Side-chain swaps in a minibinder against a Streptomyces YybH family protein

The starting design is a 67-residue minibinder that rests its third helix against a YybH family protein from Streptomyces and pairs a short strand with one of the target's strands. All structures and binding effects here are computed, not measured.

Target: MSEATGSAVTAVPSQDEENAAVEGVIRHHVLALNSADEEAIAADWAPSGILVDAFPPFVWEGDSPTRKWWRDLQAAIGSAGLTTVEFELGDWQRIYVAGDHAYAVAHAKADVFGPELAVEARGTWTFVLTRSGEQWKIVSWNWGGPPNTPVRR

Starting binder: PLSPEEKLMEAMNKSQDPEEVVRIYEELISDSDDDDDVVDRLSTFFKAYIFFSFIFGIDYVFRFRPQ

Structure prediction before any mutation:
């Protein structure tokens, strides 16, 4: 005797549960960045992706783009006499989960330190994630600075 | 009265004209040229200012490092 009138899908995560999962990966990524742990930074990403930041060459893409980006960042701040970057997430502007894809935007701050100087940059940090299996991974993020001075033409 | 370092920091944060910051820096260096520690700090601050203004734009906040 057959039955089953429909599929019994065990609990579907609520939007709040999905948002929390995506937020958790992003917050873990900020902790990895602040720990200066290249392996942990890369581990939050899918095997390949696109990383965009506000200093040349602006785009790092392909396999493990965080690795060259991290080294380029250290070289860039070092050339300015600075040694350390700390990132802080501010308010979420948006977290949106659609199936196995997610899009998140937060206000953020980066502080760059040297022995006697601190430089604060504020911006908008956009993340794109995909879920493979049960884990969310970053496929792209973009550090944008829309609150910056408009480009003059 | 502001110290040379404070004068430079103020200019770096408030001026919308990098050439003005250059002029202020050069004056402060000239006025402080017998104090190696002040010259070294001014030079360090100015190097960071040029880097961020040229590479990352001018919309940053510079502060003395907290102790």
């Amino acid at each position: 005797m057959s039955e089953a009138t429909g599929s019994a899908v065990t609990a579907v995560p609520s939007q709040d549960e999905e948002n929390a999962a995506v937020e958790g990966v992003i917050r873990h990524h900020v902790l990895a960045l602040n720990s200066a742990d290249e392996e942990a930074i890369a581990a939050d990403w899918a095997p390949s992706g696109i990383l965009v930041d506000a200093f040349p060459p602006f785009v790092w893409e392909g396999d493990s783009p965080t690795r060259k980006w991290w080294r380029d960042l250290q070289a860039a701040i070092g050339s300015a006499g600075l040694t350390t970057v700390e990132f802080e997430l501010g308010d979420w502007q948006r977290i949106y989960v659609a199936g196995d894809h997610a899009y998140a935007v937060a206000h953020a701050k980066a502080d760059v330190f040297g022995p006697e100087l601190a430089v604060e940059a504020r911006g908008t940090w956009t993340f794109v994630l995909t879920r493979s299996g049960e884990q969310w991974k970053i496929v792209s993020w973009n550090w944008g600075g829309p609150p910056n001075t408009p480009v003059r033409r | 009265p502001l110290s040379p370092e404070e004068k430079l920091m103020e200019a770096m944060n408030k001026s919308q004209d990098p050439e003005e910051v250059v002029r202020i820096y050069e004056e402060l260096i000239s006025d402080s040229d017998d104090d190696d520690d002040v010259v070294d700090r001014l030079s360090t601050f100015f190097k960071a200012y040029i880097f961020f203004s040229f590479i990352f734009g001018i919309d940053y906040v510079f502060r003395f490092r907290p102790q």

On that helix, the binder's F45 lies against target E116 and L117, F51 against A76 and A80, F52 against L82, V112 and V119, and F56 against A54 and F55. Further along, binder V61, R63 and R65 make backbone hydrogen bonds to target E120, A118 and E116, respectively.

If F51E is applied to the binder's third helix, binding is predicted to go up. The phenylalanine covered target A76 and A80, whereas the glutamate sits against S79 and A80. Binder I55 and F56 now reach A76, and F56 also meets L73. Perhaps removing the ring lets these neighbors settle in, while glutamate suits the more polar spot by the serine. This mutant becomes the best design so far.

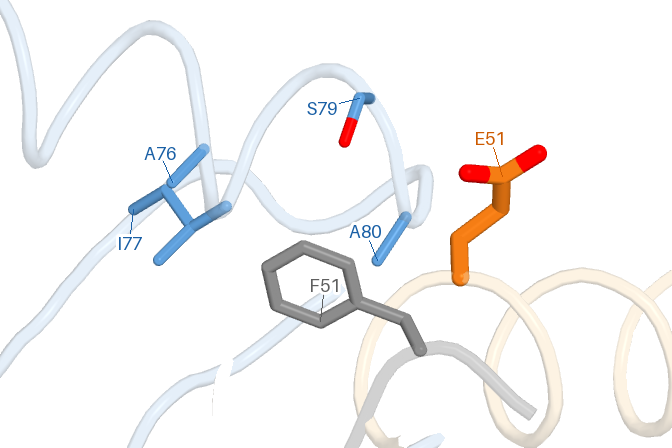
F51E near target A76, S79 and A80, with the old side chain gray, the new one orange and target residues blue. Here and below, any dashes link polar atoms that lie close in one sampled model; the discussion ignores those that don't recur across predictions.

Modeling suggests that with I55Y, one turn along the helix, the binder loses a lot of affinity. Isoleucine fits against target F55 and A76, but tyrosine only grazes target F55 and P56. The binder shifts, and its F56 leaves target L73. The ring is probably too bulky, and isoleucine stays.

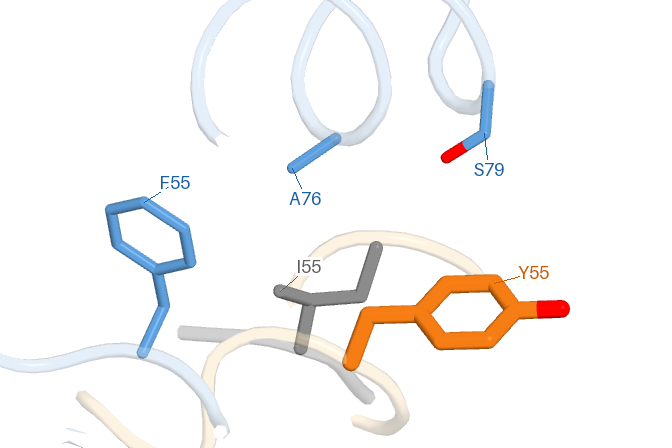
I55Y beside target F55, A76 and S79.

In the R63Y mutant, predicted binding is about as strong as in the best design so far. This strand position keeps its backbone hydrogen bond to target A118 but trades a salt bridge with E120 for packing along A118, V119 and E120, while binder R65 loses touch with L117. The new packing may offset the losses. The swap is not kept.

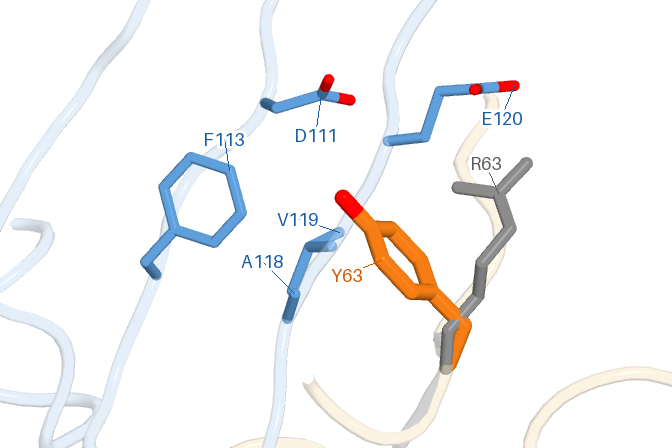
R63Y with target D111, A118, V119 and E120.

Applied to the best design so far, R65L is roughly neutral for modeled binding. In the loop after the strand, leucine gives up arginine's hydrogen bond to the target's G114 backbone. It retains the backbone pairing with E116, still lies against F113, E116 and L117, and adds A118. Binder A48 gains contact with L117 as M9 loses it, and R63 packs against A118. The charge seems dispensable, but with no gain, arginine stays.

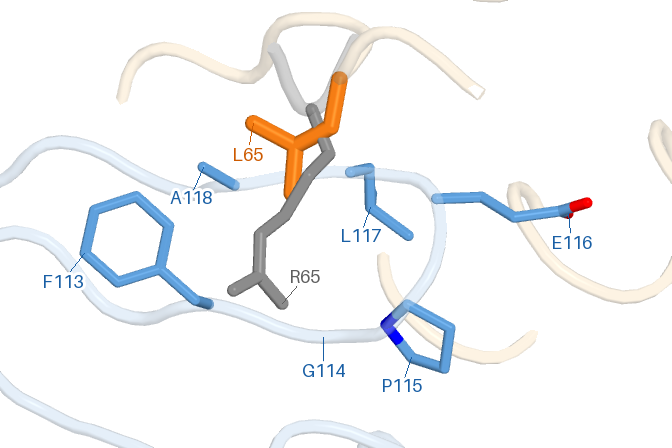
R65L alongside the target stretch from F113 to A118.

With V61A in the binder's strand, binding is expected to drop sharply. Valine's link to the target is a backbone hydrogen bond with E120, which alanine could also make, yet the mutant has no reliable docked structure. Valine's branched side chain may help hold the strand in shape.

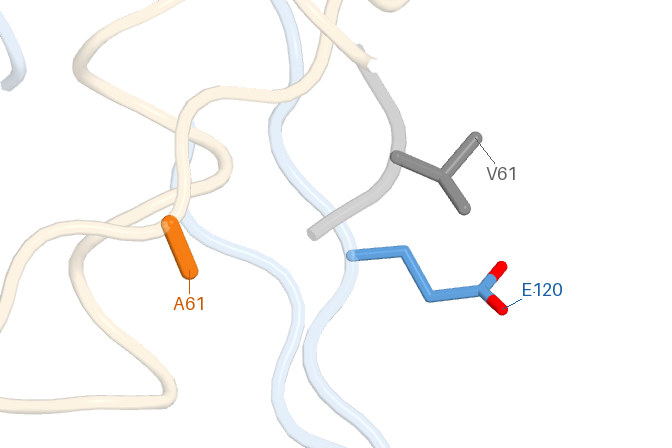
V61A overlaid on the earlier design's pose, near target E120.

The models suggest that D59E, in the loop before the strand, costs affinity. Aspartate only brushes target P146, P147 and T149. The longer glutamate reaches N148, but binder F56 loses target I77. Since the charge is unchanged, the extra length may be disturbing the loop and the adjoining helix.

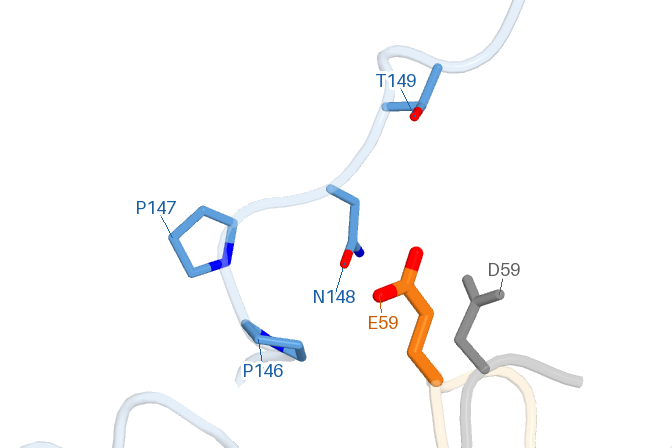
D59E next to target P146, P147, N148 and T149.

The D59L mutant is predicted to bind far more weakly than the best design so far. A nonpolar side chain replaces aspartate's light touch on the target loop, and the binder can no longer be placed with confidence. Taken with D59E, this hints that a short, polar residue supports the binder's turn.

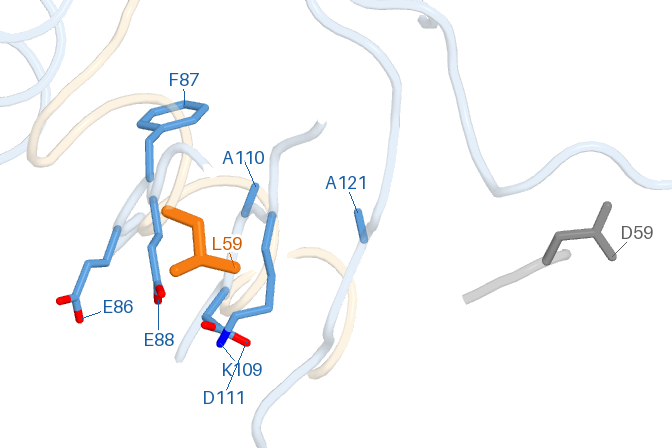
D59L superimposed on the earlier design's pose, with target residues including K109, D111 and A121.

Back in the strand, V61N strongly disfavors binding in the model. No trustworthy arrangement emerges, so the backbone bond to target E120 cannot be assessed. Asparagine is near valine in size but polar and a poor strand former, so filling the space is apparently not enough.

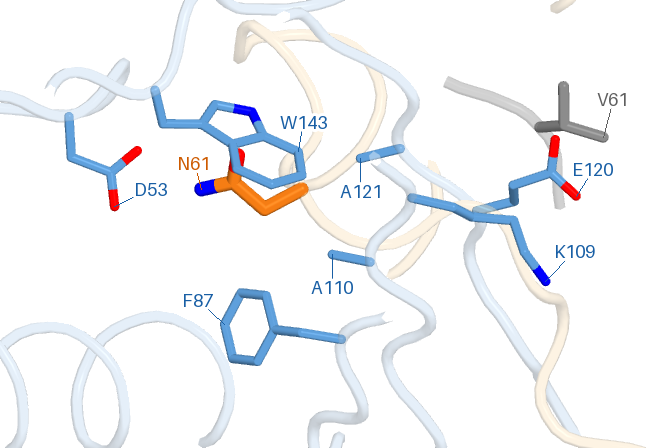
V61N laid over the earlier design's pose, with target residues including E120 and A121.

If the next strand residue gets the swap F62L, predicted binding falls steeply. Phenylalanine rests on target V119, while leucine contacts L117 instead. It is still hydrophobic, but likely lacks the reach and flat face needed to cover V119.

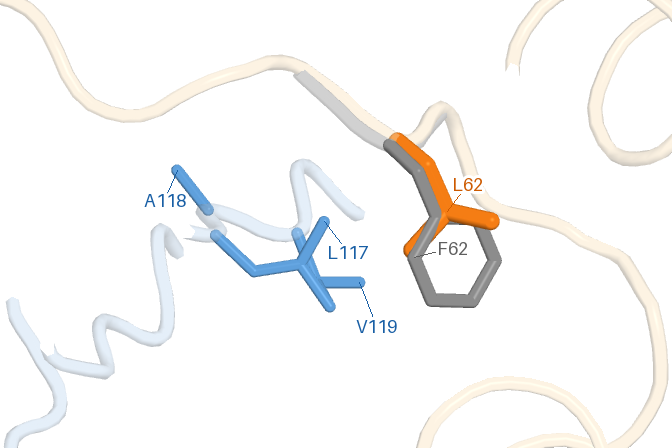
F62L opposite target L117, A118 and V119.

Modeling indicates that F45L, on the third helix, loses much of the binder's affinity. The ring lies across target E116 and L117, whereas leucine hardly reaches L117. Binder M9 also comes off L117. The smaller side chain seems to leave this patch poorly covered.

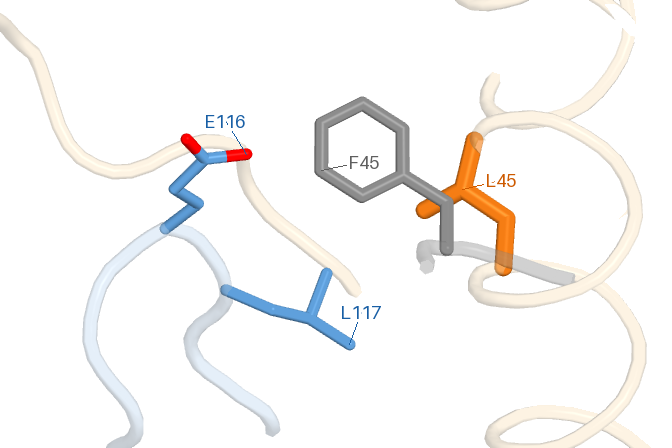
F45L facing target E116 and L117.

In the F62E mutant, the computed association is far weaker than in the best design so far. A carboxylate replaces the ring that covered target V119, and the model finds no convincing way to dock the binder. Burying a charge against valine would be costly, on top of losing the ring.

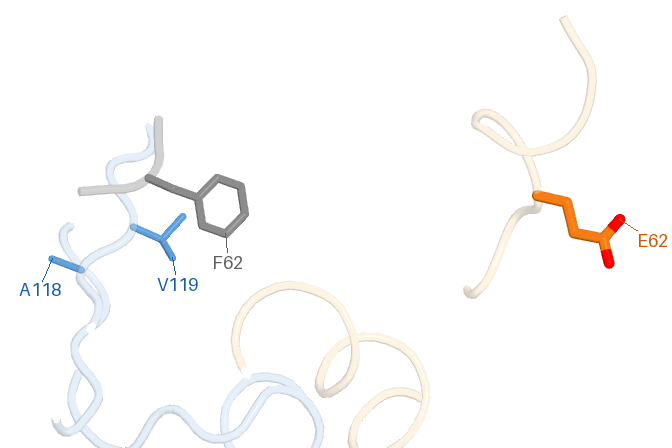
F62E overlaid on the earlier design's pose, by target A118 and V119.

Applied to the same design, V61Y is predicted to hurt binding badly. The pairing with target E120 again gives way to an uncertain placement. Tyrosine is comfortable in strands, so strand preference alone cannot explain all the swaps here. Valine's compact, nonpolar shape may be what counts, though its contacts with the target don't show why.

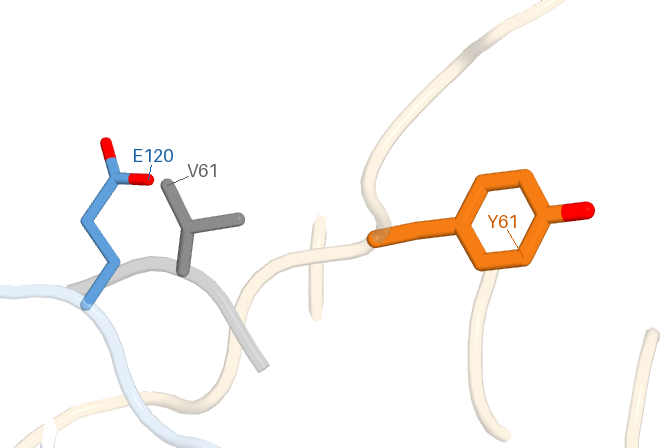
V61Y placed on the earlier design's pose, near target E120.

If I55L is introduced on the helix, binding is expected to go down. Leucine keeps target A76 but loses target F55, and binder F56 lets go of I77. The side chains are isomers, which points to shape: isoleucine appears to bridge F55 and A76 in a way that neither leucine nor tyrosine does.

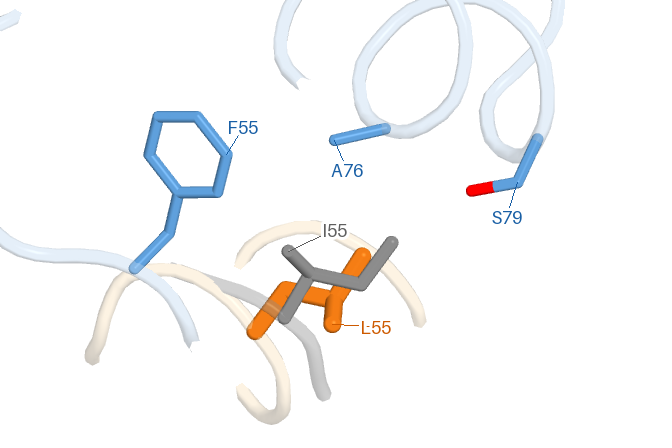
I55L with target F55, A76 and S79.

Modeling suggests that F62Q brings a large loss of affinity. The packing on target V119 is replaced by no dependable binding mode. Glutamine is uncharged, so charge cannot be the whole story behind F62E. Losing the aromatic ring is what these swaps share with F62L.

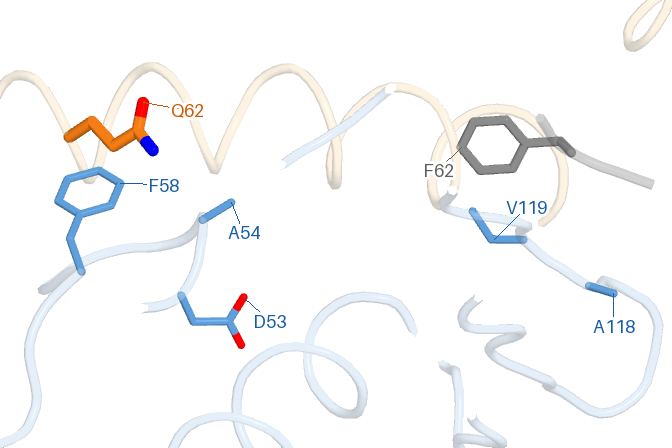
F62Q superimposed on the earlier design's pose, with target residues including A118 and V119.

In the F56M mutant, predicted binding is much weaker than in the best design so far. This phenylalanine on the binder's helix nestles among target F55, L73, A76 and I77, and with methionine the docking becomes unreliable. A slim, flexible chain probably cannot fill that hydrophobic site as a rigid ring does.

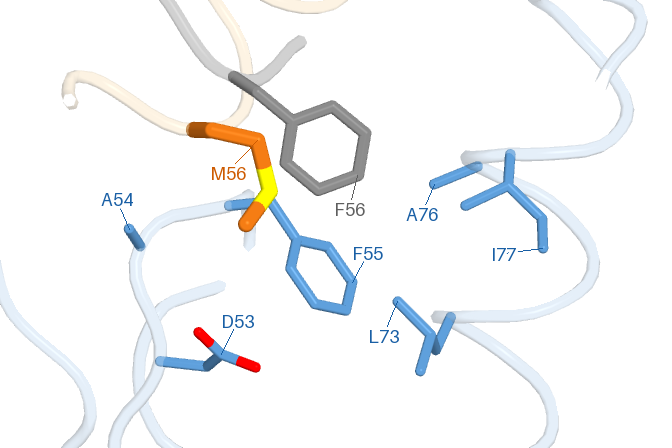
F56M laid over the earlier design's pose, among target F55, L73, A76 and I77.

Applied to the best design so far, F45Y favors binding in the model. Tyrosine covers target E116 and L117 just as phenylalanine did, and binder M9 loses L117, so the contacts don't explain the gain. The hydroxyl may suit a partly exposed site beside glutamate, while the ring preserves the packing that leucine lost. This swap is carried forward with F51E.

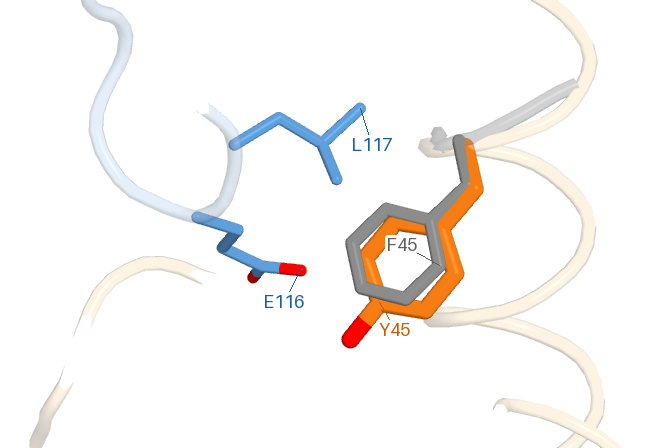
F45Y facing target E116 and L117.

If Y60R is added in the loop before the strand, binding is predicted to fall a long way. Arginine touches target V119 and A121 as tyrosine did, and binder F52 even gains V112. The contacts leave the loss unexplained, though a flexible, charged side chain is plausibly a poor cover for these nonpolar residues. Tyrosine stays.

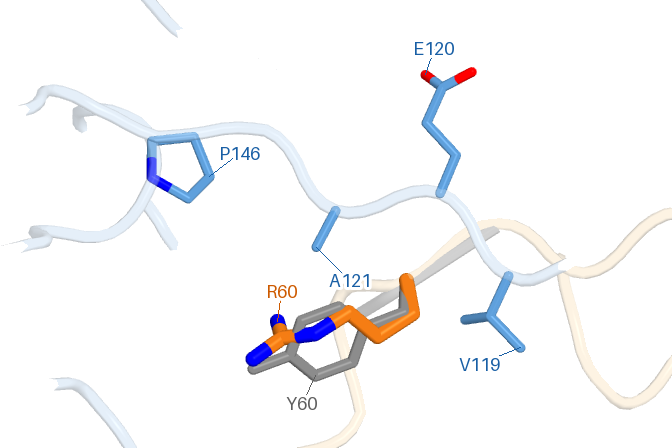
Y60R near target V119, E120, A121 and P146.

The best design overall is F45Y+F51E. It is predicted to bind far better than the start, with a confidently modeled interface.

Final binder: PLSPEEKLMEAMNKSQDPEEVVRIYEELISDSDDDDDVVDRLSTYFKAYIEFSFIFGIDYVFRFRPQ

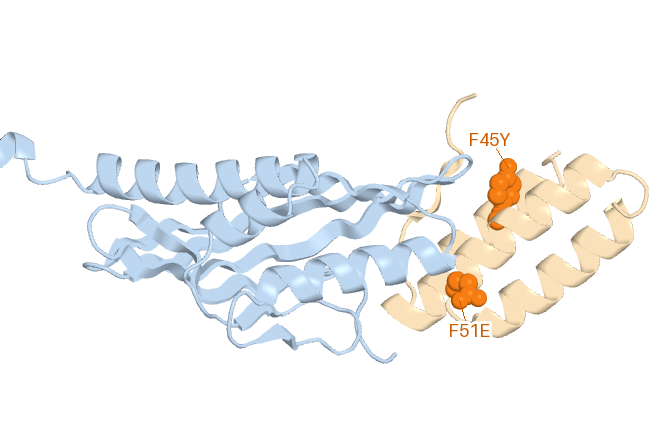
The whole final complex, with the target pale blue, the binder pale orange and the changed side chains Y45 and E51 as orange spheres.

For this target, the predictions favor aromatic rings over its nonpolar patches: binder F56 against target F55, L73, A76 and I77, F62 on V119, Y60 across V119 and A121, and a ring at 45, preferably tyrosine, over E116 and L117. Binder F52 also covers A80, L82 and V119, but is untested. Beside target S79 and A80, glutamate is preferred to phenylalanine at 51.

The models also favor a strand paired with the target's backbone from E116 to E120, with valine at binder position 61, supported by a short aspartate at 59 and isoleucine at 55. There is more freedom at 63 and 65, where tyrosine and leucine, respectively, do about as well as arginine. The swaps to avoid are those that remove the rings at 45, 56, 60 or 62, or change the shape at 55, 59 or 61, where even conservative replacements lower predicted binding.